The target is a glyoxalase/fosfomycin resistance/dioxygenase domain-containing protein from Verticillium.

Target sequence: MSTKPTFFINASTSSPEEAKVFYTALGFTPAEWCDVPTTKALILPAPNEKICLMIHAVDCFKKFIPPDATVADTAKTNETLLTIAVNSRDEVDALLAKAVAAGGKSDPYTMKDHGAEMGMYVRSFTDLDGHLWEAFFMDWQKTE

Starting nanobody, numbered sequentially along its chain: EVQLVESGGGLVQAGGSLRLSCVASGITLSEFLTAWYRQPPGNERDWVATIFRTIPYYADSVKGRFTVSRDNAKNTLYLQMNSLEPEDTATYYCWDLINEIWGQGTLVTVSS

Predicted complex (target, then binder):
Amino acid sequence: MSTKPTFFINASTSSPEEAKVFYTALGFTPAEWCDVPTTKALILPAPNEKICLMIHAVDCFKKFIPPDATVADTAKTNETLLTIAVNSRDEVDALLAKAVAAGGKSDPYTMKDHGAEMGMYVRSFTDLDGHLWEAFFMDWQKTE
Amino acid sequence: EVQLVESGGGLVQAGGSLRLSCVASGITLSEFLTAWYRQPPGNERDWVATIFRTIPYYADSVKGRFTVSRDNAKNTLYLQMNSLEPEDTATYYCWDLINEIWGQGTLVTVSS
């Protein structure tokens, strides 16, 4: 049975089809109930299947915001950083490799030694529109 | 208790029209995401149309012929089906993603 999303992120894209290709390469699953030229529903890969990215062509996205609002240029501006947890350092690196292979940018900034002493491993990437993502793993400590 | 009930199915000639209704009881239909699916005889369930918030989306096979709508006052989802073809023959189900429930289905048979 399919996992039901309970959290939806709505974002804009210059090309829903290219975004679908990018996110599918990262292991996102296109949802059949919204896979059309103007909008793609993309369910995050395990363990985050309850989260769905709804990515809309700009003209469609404008229908979801106030009429006098503007759509951000995510290539140049940042409002949101999306951080997802994964199960290992290898999964962080694998996700980054998939993002780069799909045309995204890896490590647009560096978090030097942030949380490493507590077992945190974090890397970041952008999608084709410049949306910022982080993948992180927390290696919960072994207690003596 | 909590259920979705489809109605309006039946036998119709090709080129005809039907309007399906899906009435929710025990819950309020989600304004966020509701859909119609159909299951042709002997086949898997196929997506037909979705309302996401206020925006309708349609499968290519029904675009331009079917219209999905929601009447919040009647707690009802509708599917207006025009220019019906024999390939539209199926049991039609409504689905509410947020409430995680399906209706029992209503049979539509389109004769040539």

All structures and binding effects described here are computational predictions, with no experimental measurement behind them.

The first round combines Y57F in the binder's CDR2 with I98L in CDR3, and predicted affinity is higher. Tyr57 packs against the target's Cys34, Val36 and Thr39, and forms a hydrogen bond with Thr39. Phenylalanine gives up that bond but keeps the packing and adds the target's Cys60, suggesting that a nonpolar ring suits this patch. Ile98 has no lasting contact, whereas the backbone of Leu98 hydrogen-bonds to the target's Lys4. Either mutation could be responsible, and both are carried forward in the incumbent, the best design so far.

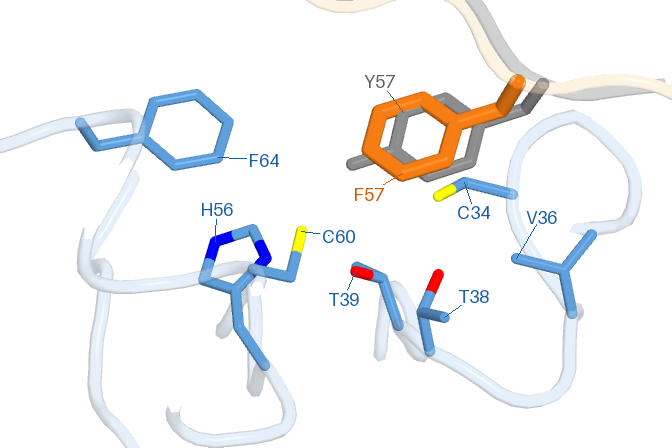
Y57F near the target's Cys34, Val36, Thr39 and Cys60, with the old side chain in gray, the new one in orange and target residues in blue. These views use one predicted model apiece and draw its polar contacts as dashes; the description keeps to bonds found in a majority of the models.

Round two pairs R53K with F57G, both in CDR2, and brings a large predicted loss. In the incumbent, Arg53 rests on the target's Phe64, while Phe57 covers the patch around Val36. The variant cannot be placed on the target with confidence, so its contacts are unknown. Glycine removes an entire ring and loosens the backbone, a more drastic change than exchanging one positive residue for another, but the effects cannot be separated.

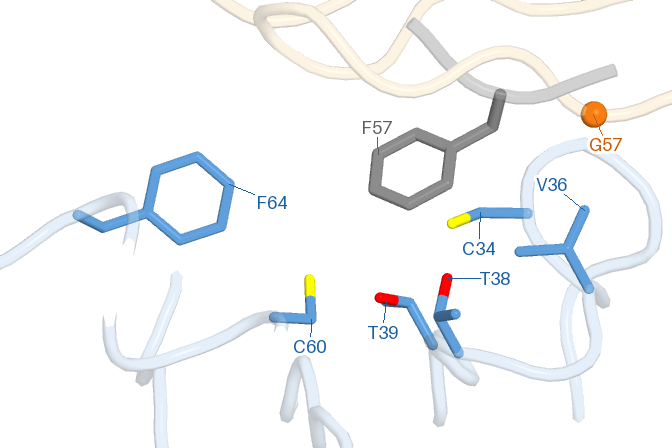
F57G beside the target's Cys34, Val36, Thr39 and Cys60.

With F52Q and R53I, the nanobody is expected to be a much weaker binder. Phe52 in CDR2 lies against the target's Phe8, Asn10, Met54 and Phe64, a mostly hydrophobic group well suited to an aromatic ring. Glutamine is flexible and polar, and isoleucine has less reach than the arginine that leans on Phe64. Either could undermine the fit, and no reliable binding arrangement emerges.

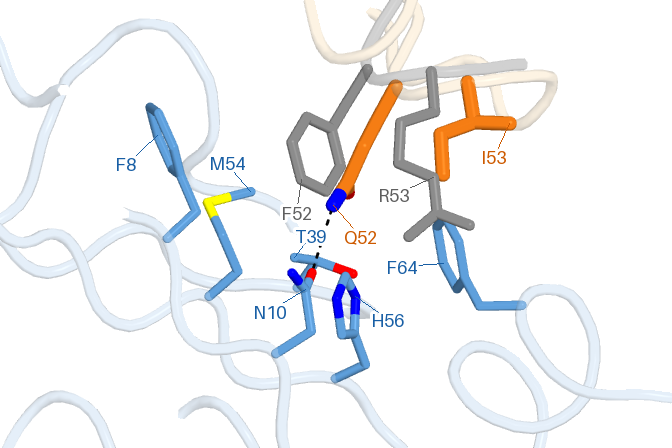
F52Q and R53I with the target's Phe8, Asn10, Met54 and Phe64.

Next come F52D and I55L, which are predicted to diminish binding sharply. The position of the binder again becomes uncertain. Aspartate would put a negative charge where Phe52 meets largely nonpolar side chains, and stripping water from such a charge is costly. Leucine preserves the hydrophobic character of Ile55, which touches the target's Lys63 and Phe64 from CDR2. The aspartate is therefore the likelier cause, although it is not tested alone.

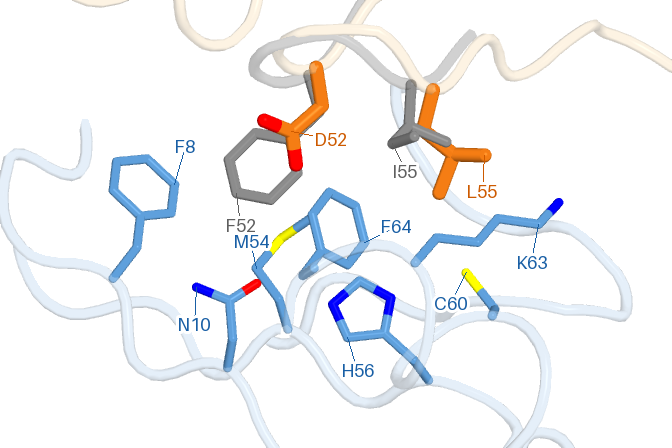
F52D and I55L among the target's Phe8, Met54, Lys63 and Phe64.

Round five makes a single mutation in CDR1, L33S, and predicted affinity is far lower. The binder's Leu33 packs against the target's Phe8 and Trp33. Serine is too small and polar to offer these rings a comparable surface, and the variant has no dependable modelled complex. With nothing else changed, the result points to this leucine as an important hydrophobic support.

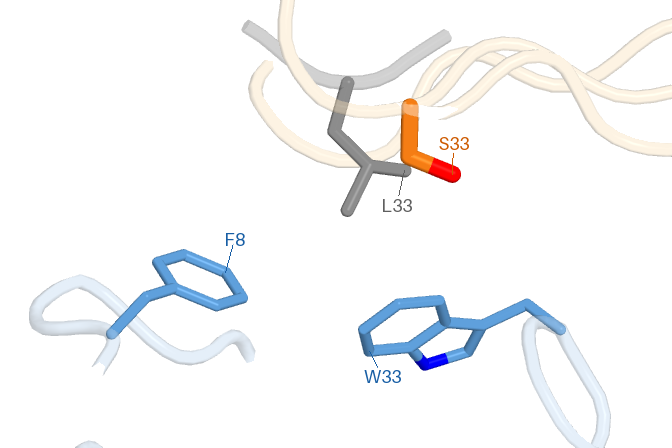
L33S next to the target's Phe8 and Trp33.

F52Y, tried on its own, yields a predicted gain. Tyrosine retains the packing of Phe52 against the target's Phe8, Asn10, Met54 and Phe64, and adds a hydrogen bond to Asn10. The likely explanation is that the ring continues to satisfy the nonpolar residues while the new hydroxyl finds a polar partner among them. Tyr52 joins the incumbent.

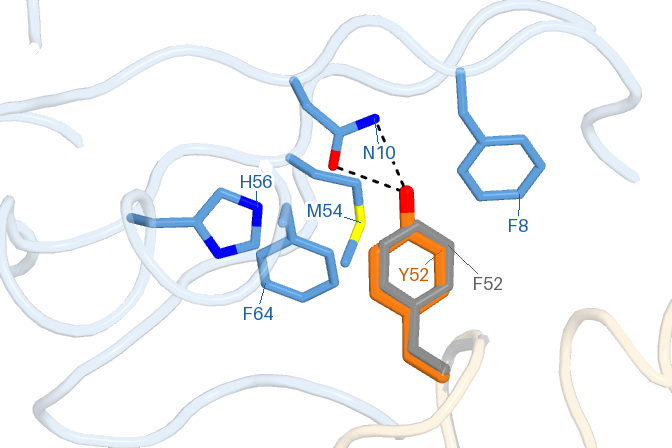
F52Y amid the target's Phe8, Asn10, Met54 and Phe64.

Round seven combines Y52F with L97F in CDR3, and predicted affinity falls steeply. Phe52 still meets the target's Phe8, Met54 and Phe64, but loses both the hydrogen bond and the packing with Asn10. Leu97 touches only the target's Phe8 in the incumbent, while Phe97 also reaches Lys4, Pro5 and Trp33. Undoing the previous gain probably explains part of the loss. Whatever Phe97 contributes, its broader contact does not compensate.

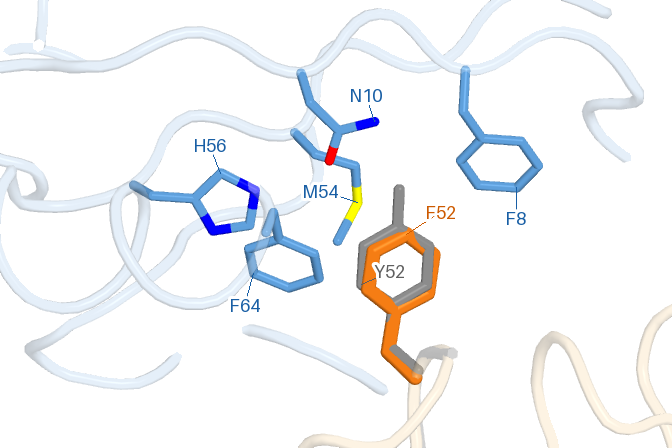
Y52F with the target's Phe8, Asn10, Met54 and Phe64.

The pair F32L and I55D is predicted to diminish binding greatly. In the binder's CDR1, Leu32 still touches the target's Phe8, as Phe32 does, though it can no longer pair ring with ring. Ile55 packs against the target's Lys63 and Phe64, but Asp55 keeps only Phe64 and forms no salt bridge with the lysine. This suggests that Lys63 serves here as a packing surface more than as a charge partner, though either mutation may drive the loss.

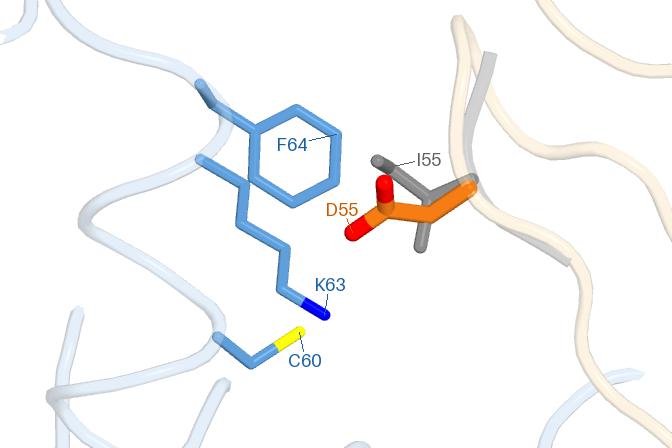
I55D near the target's Cys60, Lys63 and Phe64.

In round nine, T50R accompanies Y52F, and the result is a large predicted loss. Thr50 in CDR2 hydrogen-bonds to the backbone of the target's Trp33, and Tyr52 to its Asn10. No trustworthy complex is obtained for the variant. Because it differs only by T50R from the design produced in round one, which does settle on the target, arginine is the probable disruptor. A long, charged side chain may not fit where threonine approaches the target's main chain.

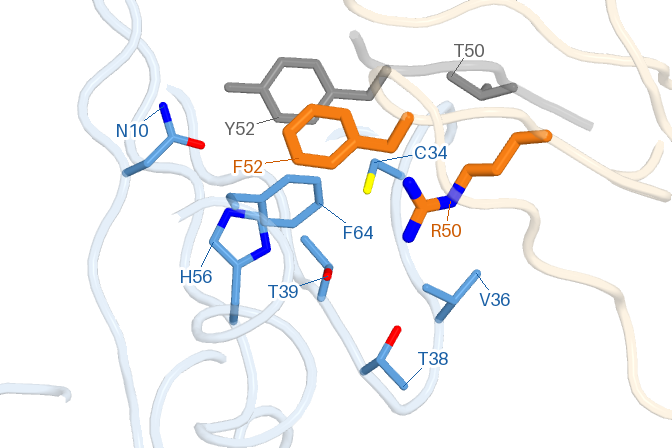
T50R and Y52F with the target's Asn10, Cys34, Val36 and Thr39.

T54S leaves predicted affinity essentially unchanged. Neither threonine nor serine at this CDR2 position makes a persistent contact with the target, so removing a methyl group plausibly matters little. Elsewhere, the binder's Phe57 loses contact with the target's Val36, at no evident cost. The incumbent keeps Thr54.

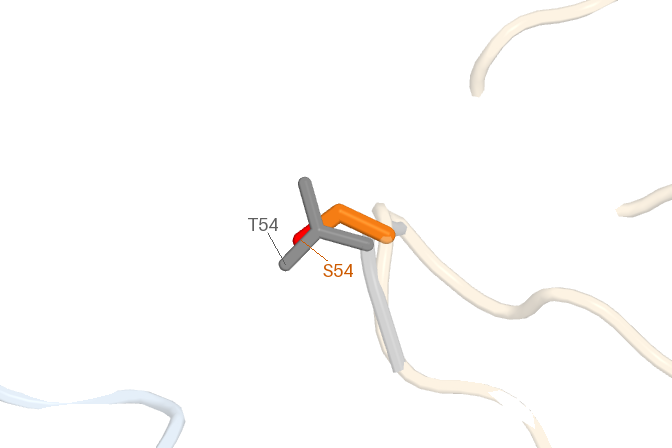
T54S, with no target residue near enough to be drawn.

Round eleven introduces L97H and E100D in CDR3, and together they are predicted to boost binding. Where Leu97 touches only the target's Phe8, histidine also packs against Lys4 and Pro5 and hydrogen-bonds to the Pro5 backbone. The shorter Asp100 remains against Lys4 but lacks the salt bridge made by Glu100. The binder's Trp95 gains contact with that lysine, while Leu98 loses its backbone hydrogen bond to it. A ring able to both pack and donate a hydrogen bond may be what this target loop favors, but the gain belongs to the pair, and both enter the incumbent.

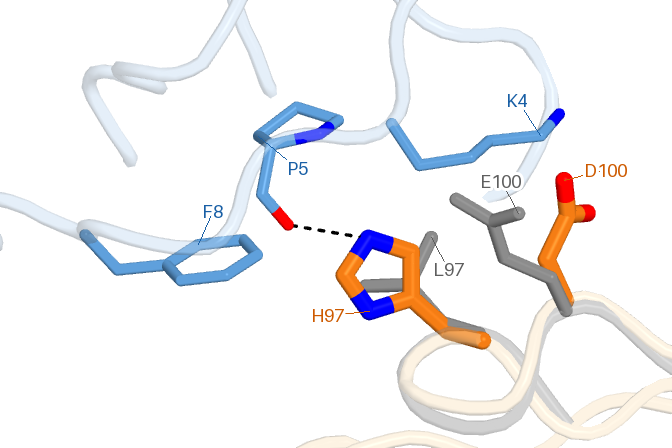
L97H and E100D beside the target's Lys4, Pro5 and Phe8.

When Y52H is combined with D100G, the design is expected to be a far weaker binder. Its placement on the target is unresolved. Histidine is aromatic, but it is smaller and more polar than Tyr52, and may fail to reach the target's Asn10 while covering Phe8, Met54 and Phe64. Glycine also removes the side chain that Asp100 rests on the target's Lys4, so the cause remains ambiguous.

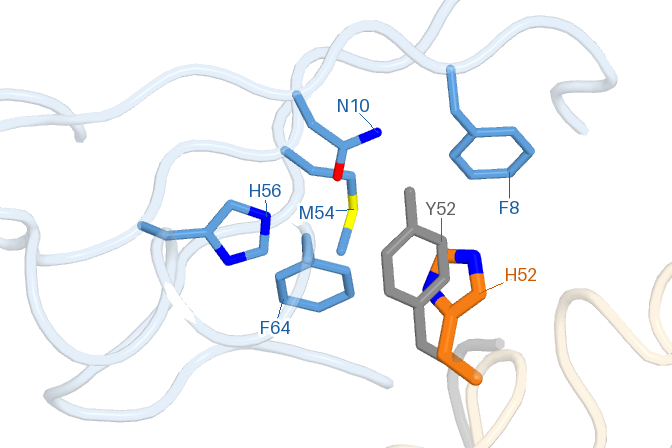
Y52H, laid onto the earlier design's pose, with the target's Phe8, Asn10, Met54 and Phe64.

Round thirteen tests F32Y alone, and predicted affinity is lower. Both rings at this CDR1 position pack against the target's Phe8, so the contacts do not explain the difference. Unlike Tyr52, the binder's Tyr32 makes no hydrogen bond to the target, and its hydroxyl may lose water without gaining a partner. The incumbent retains Phe32.

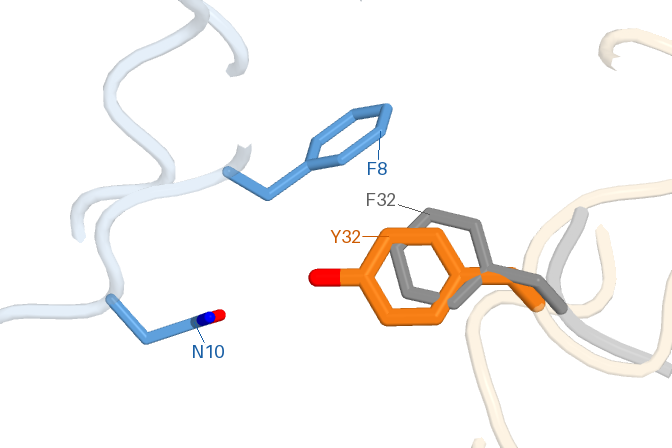
F32Y close to the target's Phe8 and Asn10.

Y52K together with D100T produces a severe predicted loss. The variant has no well-defined position on the target. Lysine would replace the ring of Tyr52 with a flexible, positively charged chain among mostly hydrophobic neighbors, and threonine removes the negative charge beside the target's Lys4. Every replacement of phenylalanine or tyrosine at position 52 by another residue type has fared badly so far, though always alongside a second mutation.

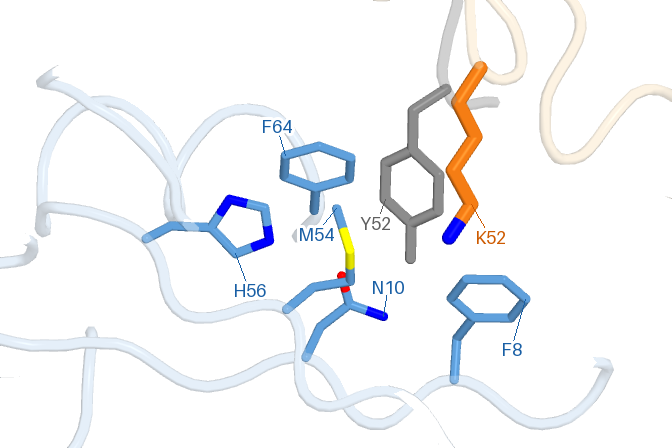
Y52K, superimposed on the earlier design's pose, among the target's Phe8, Asn10, Met54 and Phe64.

The single mutation F57W is predicted to diminish binding substantially. Tryptophan keeps the contacts of Phe57 with the target's Cys34, Val36 and Thr39, but exchanges Cys60 for Met54. Meanwhile the binder's framework residue Trp47 loses a hydrogen bond to the backbone of the target's Trp33. The larger ring system seems to be accommodated only by disturbing the surrounding fit.

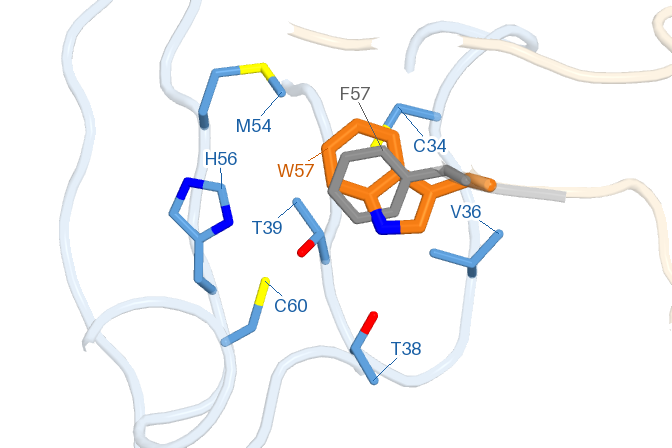
F57W with the target's Cys34, Val36, Thr39, Met54 and Cys60.

Round sixteen joins L33H to F57Y, and predicted affinity is much lower. The binder's His33 still touches the target's Trp33 but loses the contact that leucine makes with Phe8. Tyr57 recovers its original hydrogen bond to the target's Thr39 and gives up Cys60. Both mutations add polarity at the expense of a nonpolar contact, and either may contribute, although the earlier L33S result supports a need for hydrophobic bulk at binder position 33.

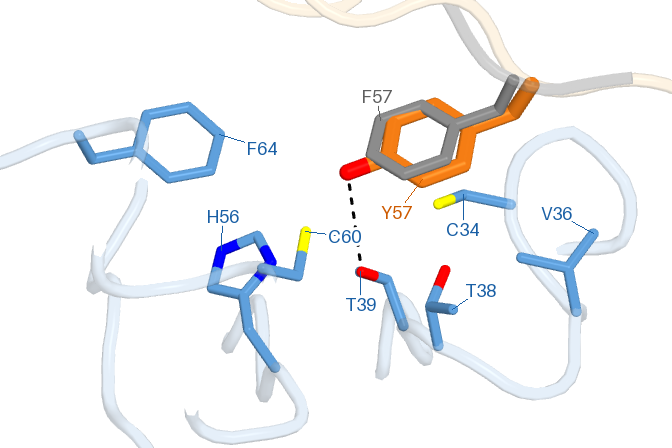
F57Y near the target's Cys34, Val36, Thr39 and Cys60.

The best design overall is the incumbent from round eleven, carrying F52Y, Y57F, L97H, I98L and E100D. It has a confidently modelled interface and is expected to be a much stronger binder than the starting nanobody.

Final sequence: EVQLVESGGGLVQAGGSLRLSCVASGITLSEFLTAWYRQPPGNERDWVATIYRTIPFYADSVKGRFTVSRDNAKNTLYLQMNSLEPEDTATYYCWDHLNDIWGQGTLVTVSS

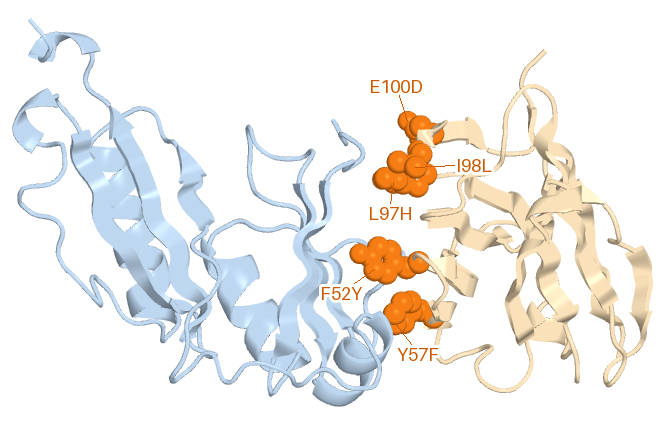
The final complex, with the target in pale blue, the binder in pale orange and side chains that differ from the start as orange spheres.

The predictions favor a binder that covers this target's aromatic residues with closely fitting hydrophobic side chains. Tyrosine is preferred at binder position 52, where it spans the target's Phe8, Met54 and Phe64 and hydrogen-bonds to Asn10. The binder's Phe32 and Leu33 also meet Phe8, with the leucine extending to the target's Trp33. Position 57 does best in designs with phenylalanine against the patch from Cys34 to Cys60, formed together with Val36 and Thr39, while the binder's Arg53 and Ile55 cover the target's Phe64.

Polar groups are favored where they have a partner. The binder's small Thr50 and its Trp47 bond to the backbone of the target's Trp33, and its Tyr37 to the target's Glu32, although neither framework residue is varied here. In CDR3, His97 bonds to the backbone of the target's Pro5 and joins Trp95 and Asp100 around Lys4. Binder position 54 tolerates serine as well as threonine.

The clearest changes to avoid, according to the predictions, are serine at binder position 33, an unpartnered hydroxyl at 32, tryptophan at 57 and arginine at 50. Paired mutations also argue, less directly, against charged or smaller polar residues at 52, aspartate at 55 and glycine at 57.